The target was the TNase-like domain of human Staphylococcal nuclease domain-containing protein 1.

Target sequence: GRSEAVVEYVFSGSRLKLYLPKETCLITFLLAGIECPRGARNLPGLVQEGEPFSEEATLFTKELVLQREVEVEVESMDKAGNFIGWLHIDGANLSVLLVEHALSKVHFTAERSSYYKSLLSAEEAAKQKKEKVWAH

Starting nanobody, numbered sequentially along its chain: QLQLQESGPGLVKPSETLSLTCTVSGGSVSDYFYYWGWIRQPPGKGLEWIGHIYYKGRAKYEPSLENRVTISVDTSKNQFSLKLSSVTAADTAVYYCARESYHGEIDHRGQGTLVTVSS

A model of the two together, with the target as the first chain:
């Protein structure tokens, strides 16, 4: 089932902090099914620039969902305590929207989901436009 | 607790292939949400990302190394590996295996193993 949440913060196009009012807790939430361009890495000794369009994907997600009420479906939790699943804003699946706008690519985590067909359709349409993550 | 342990020869002759294995315990290389990668630190220099692999998918490599590097995964042994061909002294480094989240964070790495390229 879907849980109600409020988006408290957006770390990247696919990584968010959510407040769950009924559970009265904050969680880190990762969008399933997609791989956004990686952001810059700045670890001790390792400096690696972000991939093209990583900041655009972040801004896209912020503009759509930041401080808004959303519904989420949790599929799993990783060992670092991040919840992984699907986020719906105004009835639209955010992972599909990111793929549709060429700001993300379909990831193998989508294969077993009920959203896989929608994701592949969105990805194919985005590929044909050859923009953003599909420019080459 | 997740642990990553590098293994392989510490000395490799120039022009030969450097080969390392990372054994994963306390976790699975088949985890849908992670990539498995290699980084290195040449003496006196910063860390350099080599590449990573998703267990069901393709590897991605640092462009300057792409022609010489292969990363592979063996899910039955819960291991992944690095092969770097045609090595020179410039490839002398401490090599670390690493776990990367699919959203781009390196959140674990091994203790590292020194590989020296020398005659």
């Amino acid at each position: 089932g879907r849980s109600e949440a409020v988006v408290e913060y957006v770390f990247s196009g696919s990584r968010l902090k959510l407040y769950l009012p009924k559970e009265t807790c904050l969680i880190t939430f990762l969008l399933a099914g997609i791989e956004c361009p990686r952001g810059a890495r700045n670890l001790p000794g390792l400096v690696q620039e972000g991939e093209p369009f990583s900041e655009e994907a972040t801004l896209f997600t912020k503009e759509l969902v930041l401080q808004r009420e959303v519904e989420v479906e949790v599929e799993s939790m990783d060992k670092a305590g991040n919840f992984i699943g699907w986020l719906h804003i105004d009835g639209a699946n955010l992972s599909v929207l990111l793929v549709e706008h060429a700001l993300s690519k379909v990831h193998f985590t989508a294969e077993r989901s009920s959203y896989y067909k929608s994701l592949l359709s969105a990805e194919e349409a985005a590929k044909q436009k050859k923009e953003k993550v599909w420019a080459h | 607790q997740l642990q990553l342990q590098e293994s392989g020869p510490g000395l490799v002759k120039p022009s030969e292939t450097l080969s390392l294995t990372c054994t994963v315990s306390g976790g699975s290389v088949s985890d849908y949400f992670y990539y498995w990668g290699w980084i290195r630190q040449p003496p006196g220099k910063g860390l350099e990302w080599i590449g990573h692999i998703y267990y069901k998918g393709r590897a991605k490599y640092e462009p300057s190394l792409e022609n010489r590097v292969t990363i592979s995964v063996d899910t039955s042994k819960n291991q992944f590996s690095l092969k770097l061909s045609s090595v020179t002294a410039a490839d002398t480094a401490v090599y670390y295996c690493a776990r990367e989240s699919y959203h781009g964070e390196i959140d674990h790495r091994g203790q590292g193993t020194l590989v020296t390229v020398s005659s």

All structures and outcomes here came from a structural model, so take them as plausible predictions that no experiment has checked.

The first step made three changes to the nanobody: F33Y in CDR1, K56R in CDR2 and E105D in CDR3. Phe33 had rested against the target's Ser76, Ile84 and Thr109, Lys56 had paired with its Glu111, and Glu105 had grazed its Arg15. The result was predicted to bind far better and became the incumbent, the design to beat. Tyr33 kept the ring's packing and added a hydrogen bond to Ser76. Arg56 kept the salt bridge and reached target Phe108, while Asp105 paired with Arg15. Any of these might have helped.

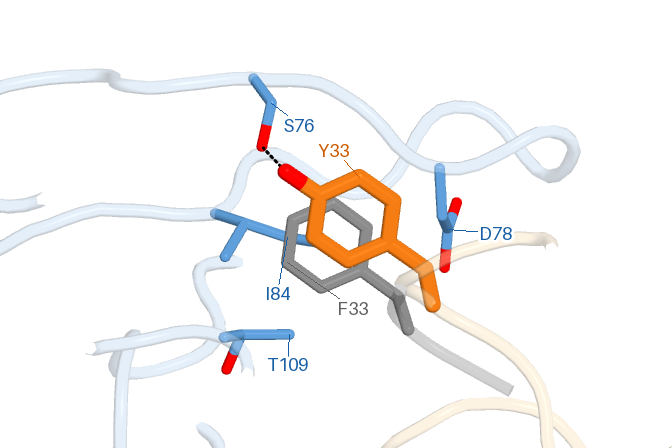
F33Y beside target Ser76, Ile84 and Thr109, with the old side chain gray, the new one orange and target residues blue. In every panel, a dashed line is a polar contact in that particular model; the text goes by what most predictions agree on, which may be fewer bonds.

Next, R56K and D105E restored the original residues opposite the target's Glu111, Phe108 and Arg15. By the score it was about a tie, and the incumbent stayed. Both salt bridges survived, so either version of each charge seemed adequate. Since this variant differed from the start only by F33Y, the earlier gain probably came mostly from that tyrosine's hydroxyl.

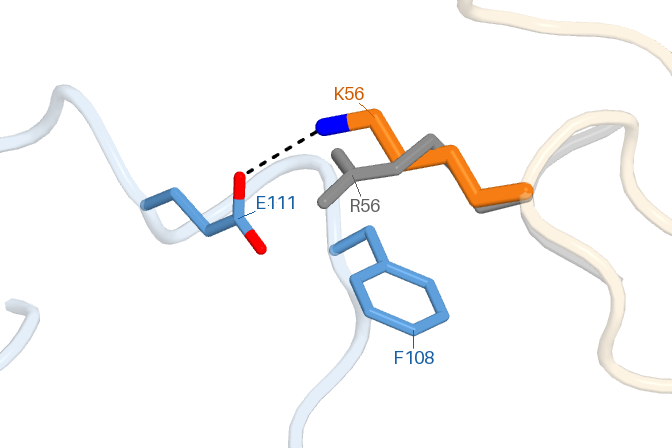
R56K beside target Phe108 and Glu111.

Step three combined Y102N, H103V and D105Y in CDR3. Tyr102 had hydrogen-bonded to the target's Thr109 and the backbone of Gly33 and Ile34, while leaning on its His107. His103 had touched target Ser14 and Leu30, and Asp105 had paired with Arg15. This design was far inferior by the score and was dropped. The model could not place it reliably, leaving no contacts to read. Removing two rings and a charge together may have cost the loop too much support.

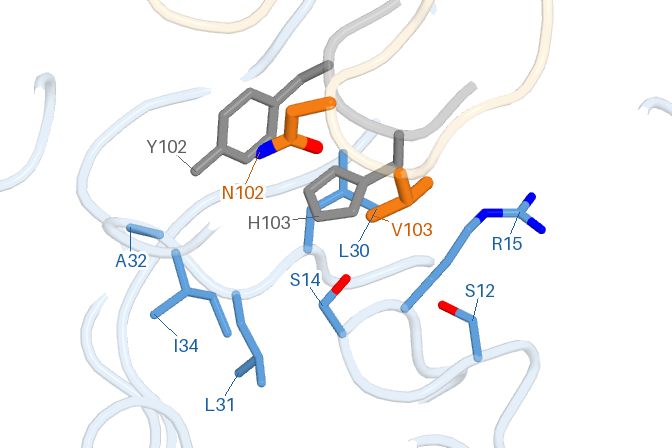
H103V and Y102N near target Ser14, Arg15, Leu30 and Ile34.

Then came Y32E and Y102L, replacing one tyrosine that lay against target Thr109 and another that bonded to the target's backbone. The model rated this design slightly more likely to bind, and both changes were carried forward. Glu32 formed a salt bridge with target Arg112. Leu102 still touched target His107 but had no hydroxyl for the hydrogen bonds. Perhaps the new charge pair just outweighed that loss.

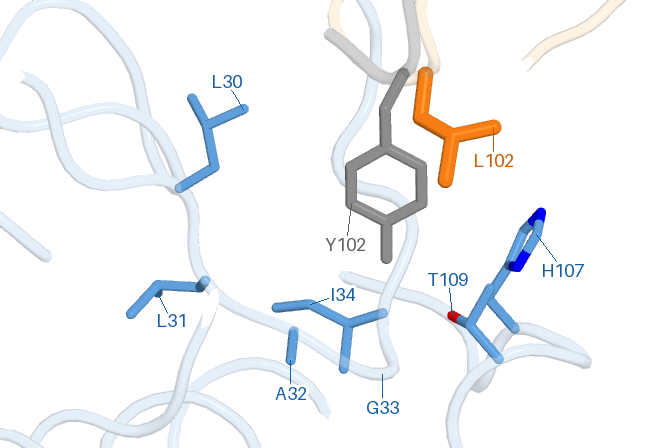
Y102L among target Gly33, Ile34, His107 and Thr109.

Step five tried H103K and G104Q. His103 had been packed against target Arg15 and Leu30, with a hydrogen bond to the arginine, and the backbone of Gly104 had bonded to target Arg41. Predicted binding was worse, so neither was kept. Lys103 retained the packing and bonded to target Ser14 and Leu31, and Gln104 reached target Glu35 and Arg38. Those gains did not explain the result, though a lysine beside Arg15 may have been repelled, and the binder's Tyr33 lost some packing.

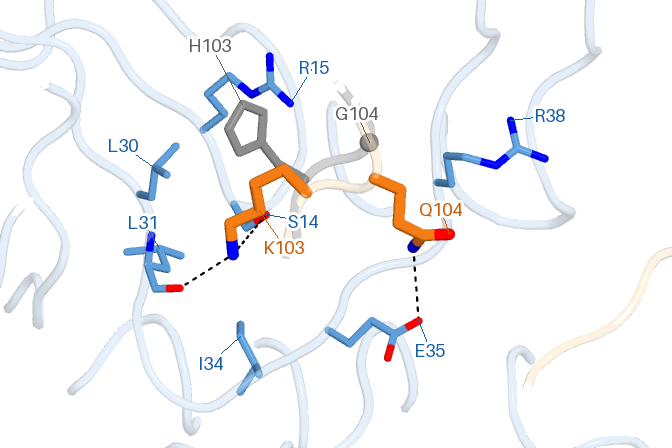
H103K and G104Q with target Ser14, Arg15, Leu30, Glu35 and Arg38.

The sixth step brought Y33R, E100Y and H103E. On the target, Tyr33 had covered the Ser76 patch, Glu100 had paired with Arg41, and His103 had met Arg15 and Leu30. By the model, the variant was far less likely to bind, and it was discarded. No trustworthy arrangement emerged, plausibly because contacts in two loops were disturbed at once.

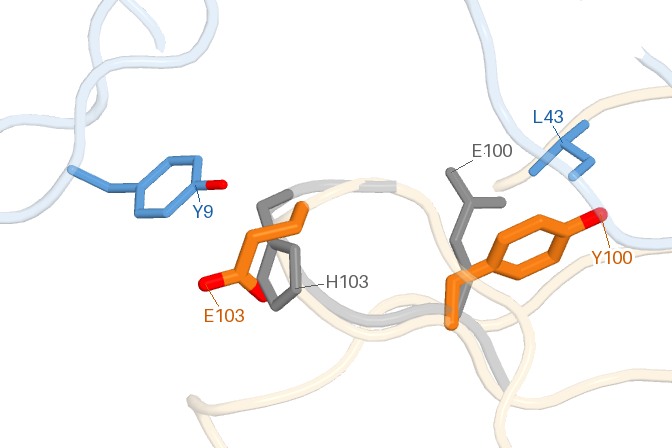
H103E and E100Y near target Tyr9 and Leu43, with the old binder laid onto the new pose.

Step seven moved to CDR2 with Y54F and R58N. Tyr54 had lain against target His107 and Phe108, while Arg58 had only brushed target Val106 and Phe108. The pair proved far inferior by the score and was set aside. Yet Phe54 kept its packing, and Asn58 settled against Phe108, so the local contacts explained little. Elsewhere the binder's Tyr33, Lys60 and Leu102 lost packing, hinting that removing the hydroxyl or the charge had shifted the wider fit.

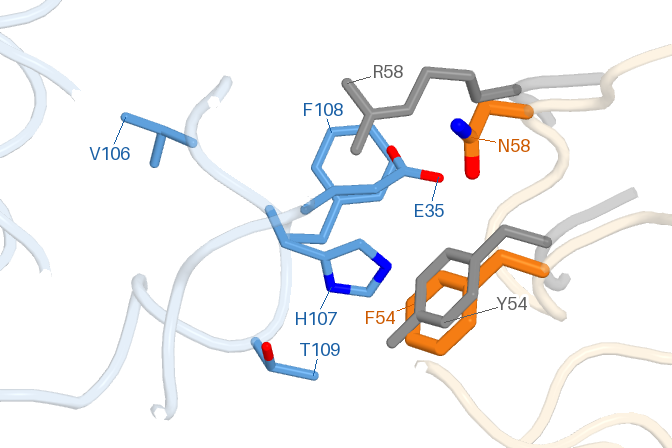
Y54F and R58N beside target Val106, His107 and Phe108.

In step eight, Y33N replaced the ring on the target's Ser76, Ile84 and Thr109, and R99E reversed a charge at the edge of its Lys79. Predicted binding was essentially unchanged, and the incumbent remained. Asn33 touched only Ile84, while Glu99 formed a salt bridge with Lys79. That bridge may have offset the missing ring, but neither change was tested alone.

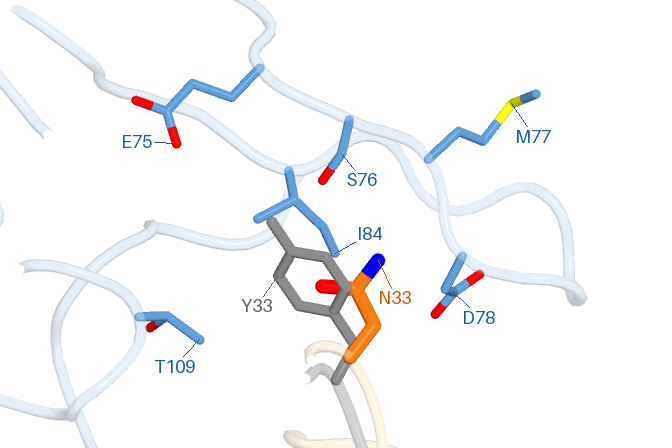
Y33N beside target Ser76, Ile84 and Thr109.

Step nine paired L102Y with G104Y. Leu102 had touched only target His107, and Gly104 had offered just its backbone to target Arg41. This design was predicted to bind better and took over as incumbent. Tyr102 regained the bonds to the target's Gly33 and Ile34 backbone and packed against its Leu30, Ile84 and His107. Tyr104 kept the Arg41 bond, lay against target Arg38, and hydrogen-bonded to target Glu35 and the Cys36 backbone. Tyrosine probably suited these sites by supplying both a broad ring and a polar tip, although the two contributions could not be separated.

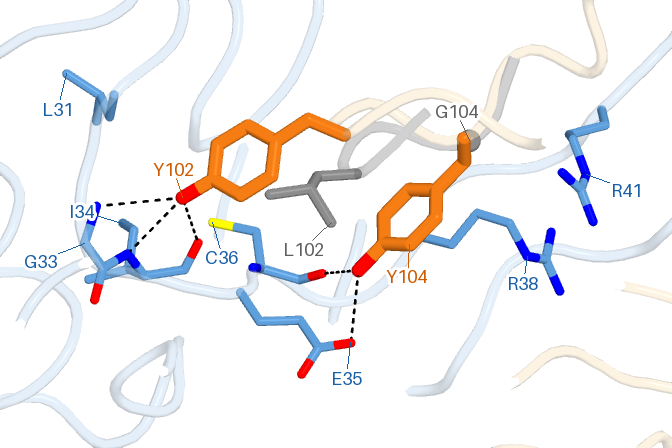
L102Y and G104Y with target Gly33, Ile34, Glu35, Cys36, Arg38 and Arg41.

Y102W and D105W followed, replacing that backbone-bonded tyrosine and the aspartate paired with target Arg15. The model judged the variant less likely to bind, and it was not kept. Trp102 packed against target Leu30, His107 and Thr109 without the hydrogen bonds, and Trp105 merely skimmed target Arg41 and Leu43. Bulk apparently could not stand in for the lost polar contacts.

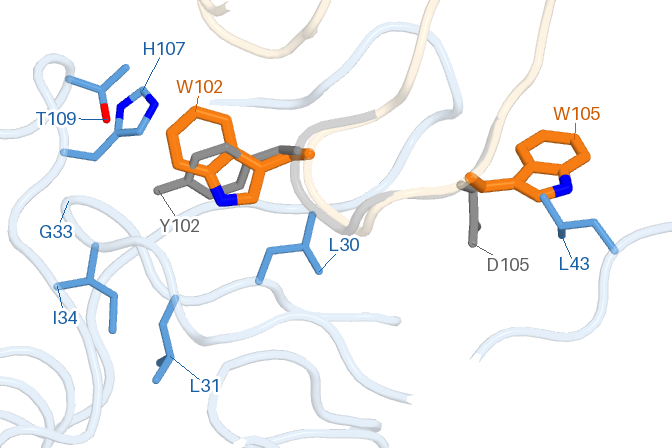
Y102W and D105W with target Leu30, Leu43, His107 and Thr109.

Step eleven made E32R, R56K and Y104G. On the target, Glu32 had paired with Arg112, Arg56 had met Phe108 and Glu111, and Tyr104 had engaged Glu35, Cys36 and Arg38. The outcome was inferior by the score, leaving the incumbent in place. Arg32 traded its salt bridge for contact with target Thr109, Lys56 kept both partners, and Gly104 held only the backbone bond to target Arg41. With lysine tolerated at 56 earlier, positions 32 and 104 were the likelier causes.

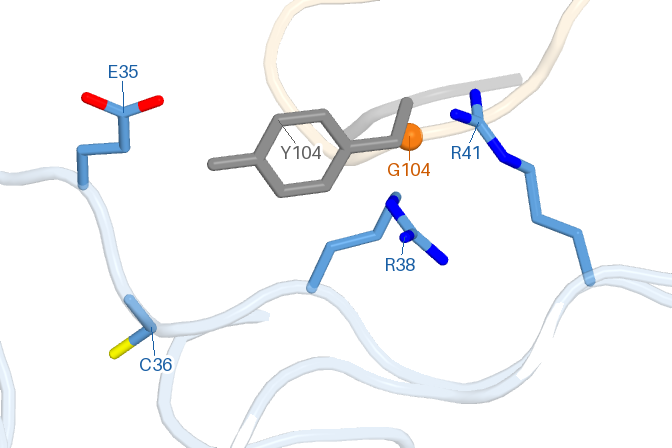
Y104G beside target Glu35, Cys36, Arg38 and Arg41.

The twelfth step restored starting residues through E32Y, Y33F and R56K, at positions that had engaged the target's Arg112, its Ser76 patch, and its Phe108 and Glu111, respectively. Predicted binding was far worse, and the incumbent held. Tyr32 made a hydrogen bond to Arg112 in place of the salt bridge, Phe33 packed but could not bond to Ser76, and Lys56 kept only Glu111. The binder's Arg58 also let go of target Glu35 and Val106. This fitted a role for the Tyr33 hydroxyl without isolating it.

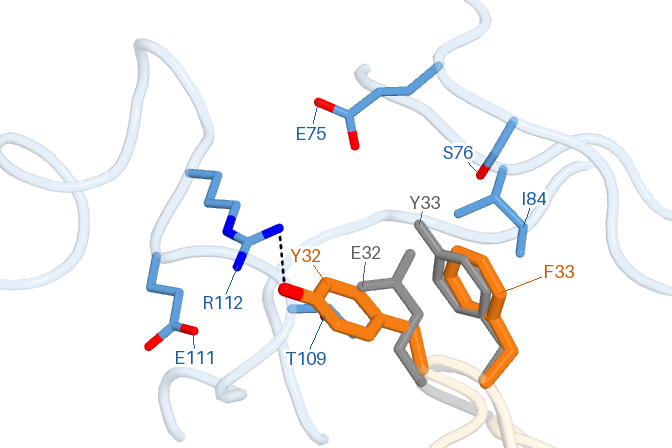
Y33F and E32Y with target Ser76, Ile84, Thr109 and Arg112.

Step thirteen introduced R56M, E100D and I106E. Arg56 and Glu100 had formed salt bridges with target Glu111 and Arg41, and Ile106 had rested on target Leu43. The design came out far less likely to bind, by the model, and was dropped. Its placement was too uncertain to interpret, but removing one charge, shortening another's reach and putting an acid beside a leucine could each have hurt.

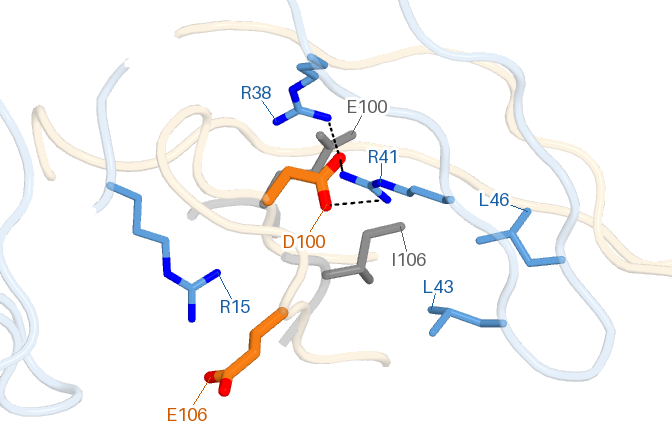
E100D and I106E near target Arg41 and Leu43.

Then came R56K, H103Y and Y104G. On the target, Arg56 had touched Phe108 and Glu111, His103 had met Arg15 and Leu30, and Tyr104 had reached Glu35, Cys36 and Arg38. This combination was predicted to bind worse and was left behind. Lys56 kept its contacts, and Tyr103 exchanged the Arg15 hydrogen bond for bonds to target Asp78 and Asn82, but Gly104 again offered only its backbone. Losing Tyr104 was a plausible cost shared with step eleven.

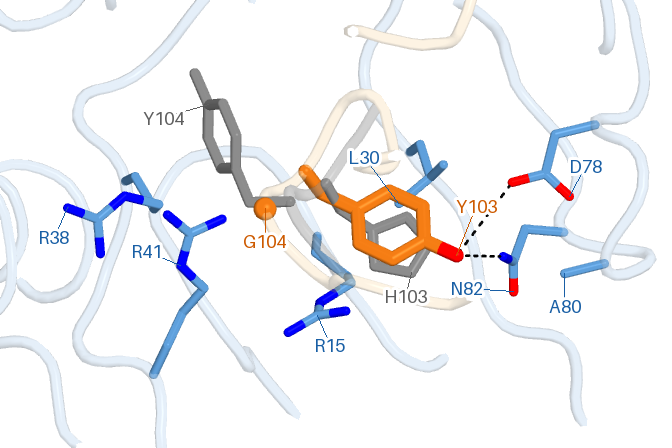
H103Y and Y104G with target Arg15, Leu30, Arg38, Asp78 and Asn82.

Step fifteen tried Y35H, R56W and H103Y. Tyr35 had hydrogen-bonded to target His107, Arg56 had paired with target Glu111, and His103 had bonded to target Arg15. By the score, the variant was far inferior and was rejected. His35 hardly reached target Glu35, Trp56 lay against target His107 and Phe108 with no salt bridge, and Tyr103 bonded to target Asn82. The lost polar contacts probably mattered more than the added packing.

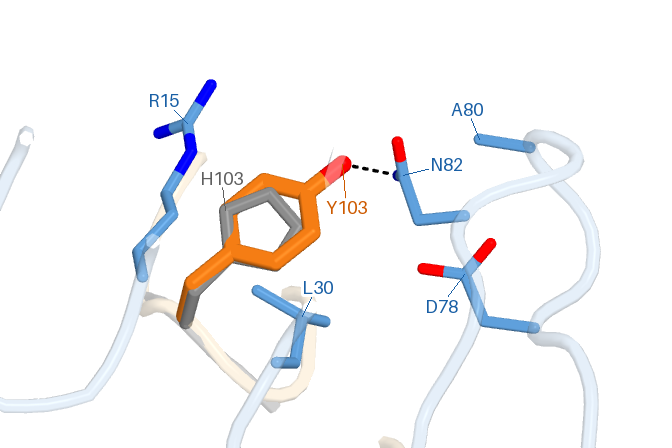
H103Y beside target Arg15, Leu30 and Asn82.

The best design overall was therefore the one from step nine, carrying Y32E, F33Y, K56R, G104Y and E105D. It was predicted to bind far better than the start, with a confidently modelled interface.

Final sequence: QLQLQESGPGLVKPSETLSLTCTVSGGSVSDEYYYWGWIRQPPGKGLEWIGHIYYRGRAKYEPSLENRVTISVDTSKNQFSLKLSSVTAADTAVYYCARESYHYDIDHRGQGTLVTVSS

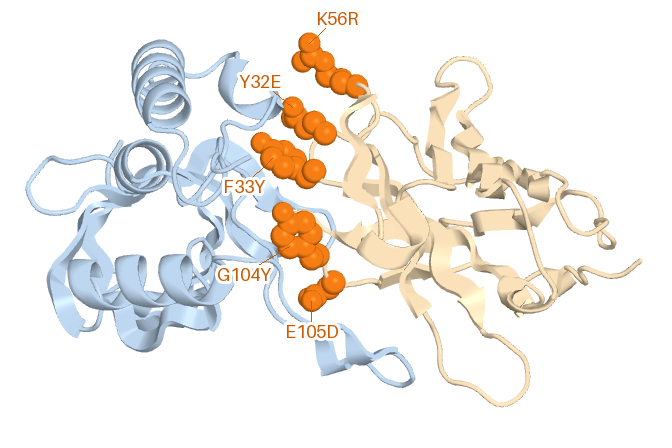
The final complex, with the target pale blue, the binder pale orange and side chains that differ from the start as orange spheres.

So what did this target want? The predictions favored binder tyrosines that both packed and hydrogen-bonded: at 33 against target Ser76 and Ile84, at 102 against the Gly33 and Ile34 backbone, and at 104 against Glu35, Cys36 and Arg38. The cleanest evidence was for tyrosine over phenylalanine at 33. They also favored keeping the binder's Tyr35, Tyr54 and Arg58 around target Val106 to Phe108, its His103 against Arg15 and Leu30, and its hydrophobic Ile106 against Leu43.

Around these, the model preferred complementary charges: binder acids at 32, 100 and 105 facing target Arg112, Arg41 and Arg15, and arginine or lysine at 56 facing Glu111. The predictions argued against trading salt bridges for hydrophobic bulk, returning position 104 to glycine, or stripping several CDR3 contacts together. Because the changes came in groups, most of these preferences remained inferences about combinations.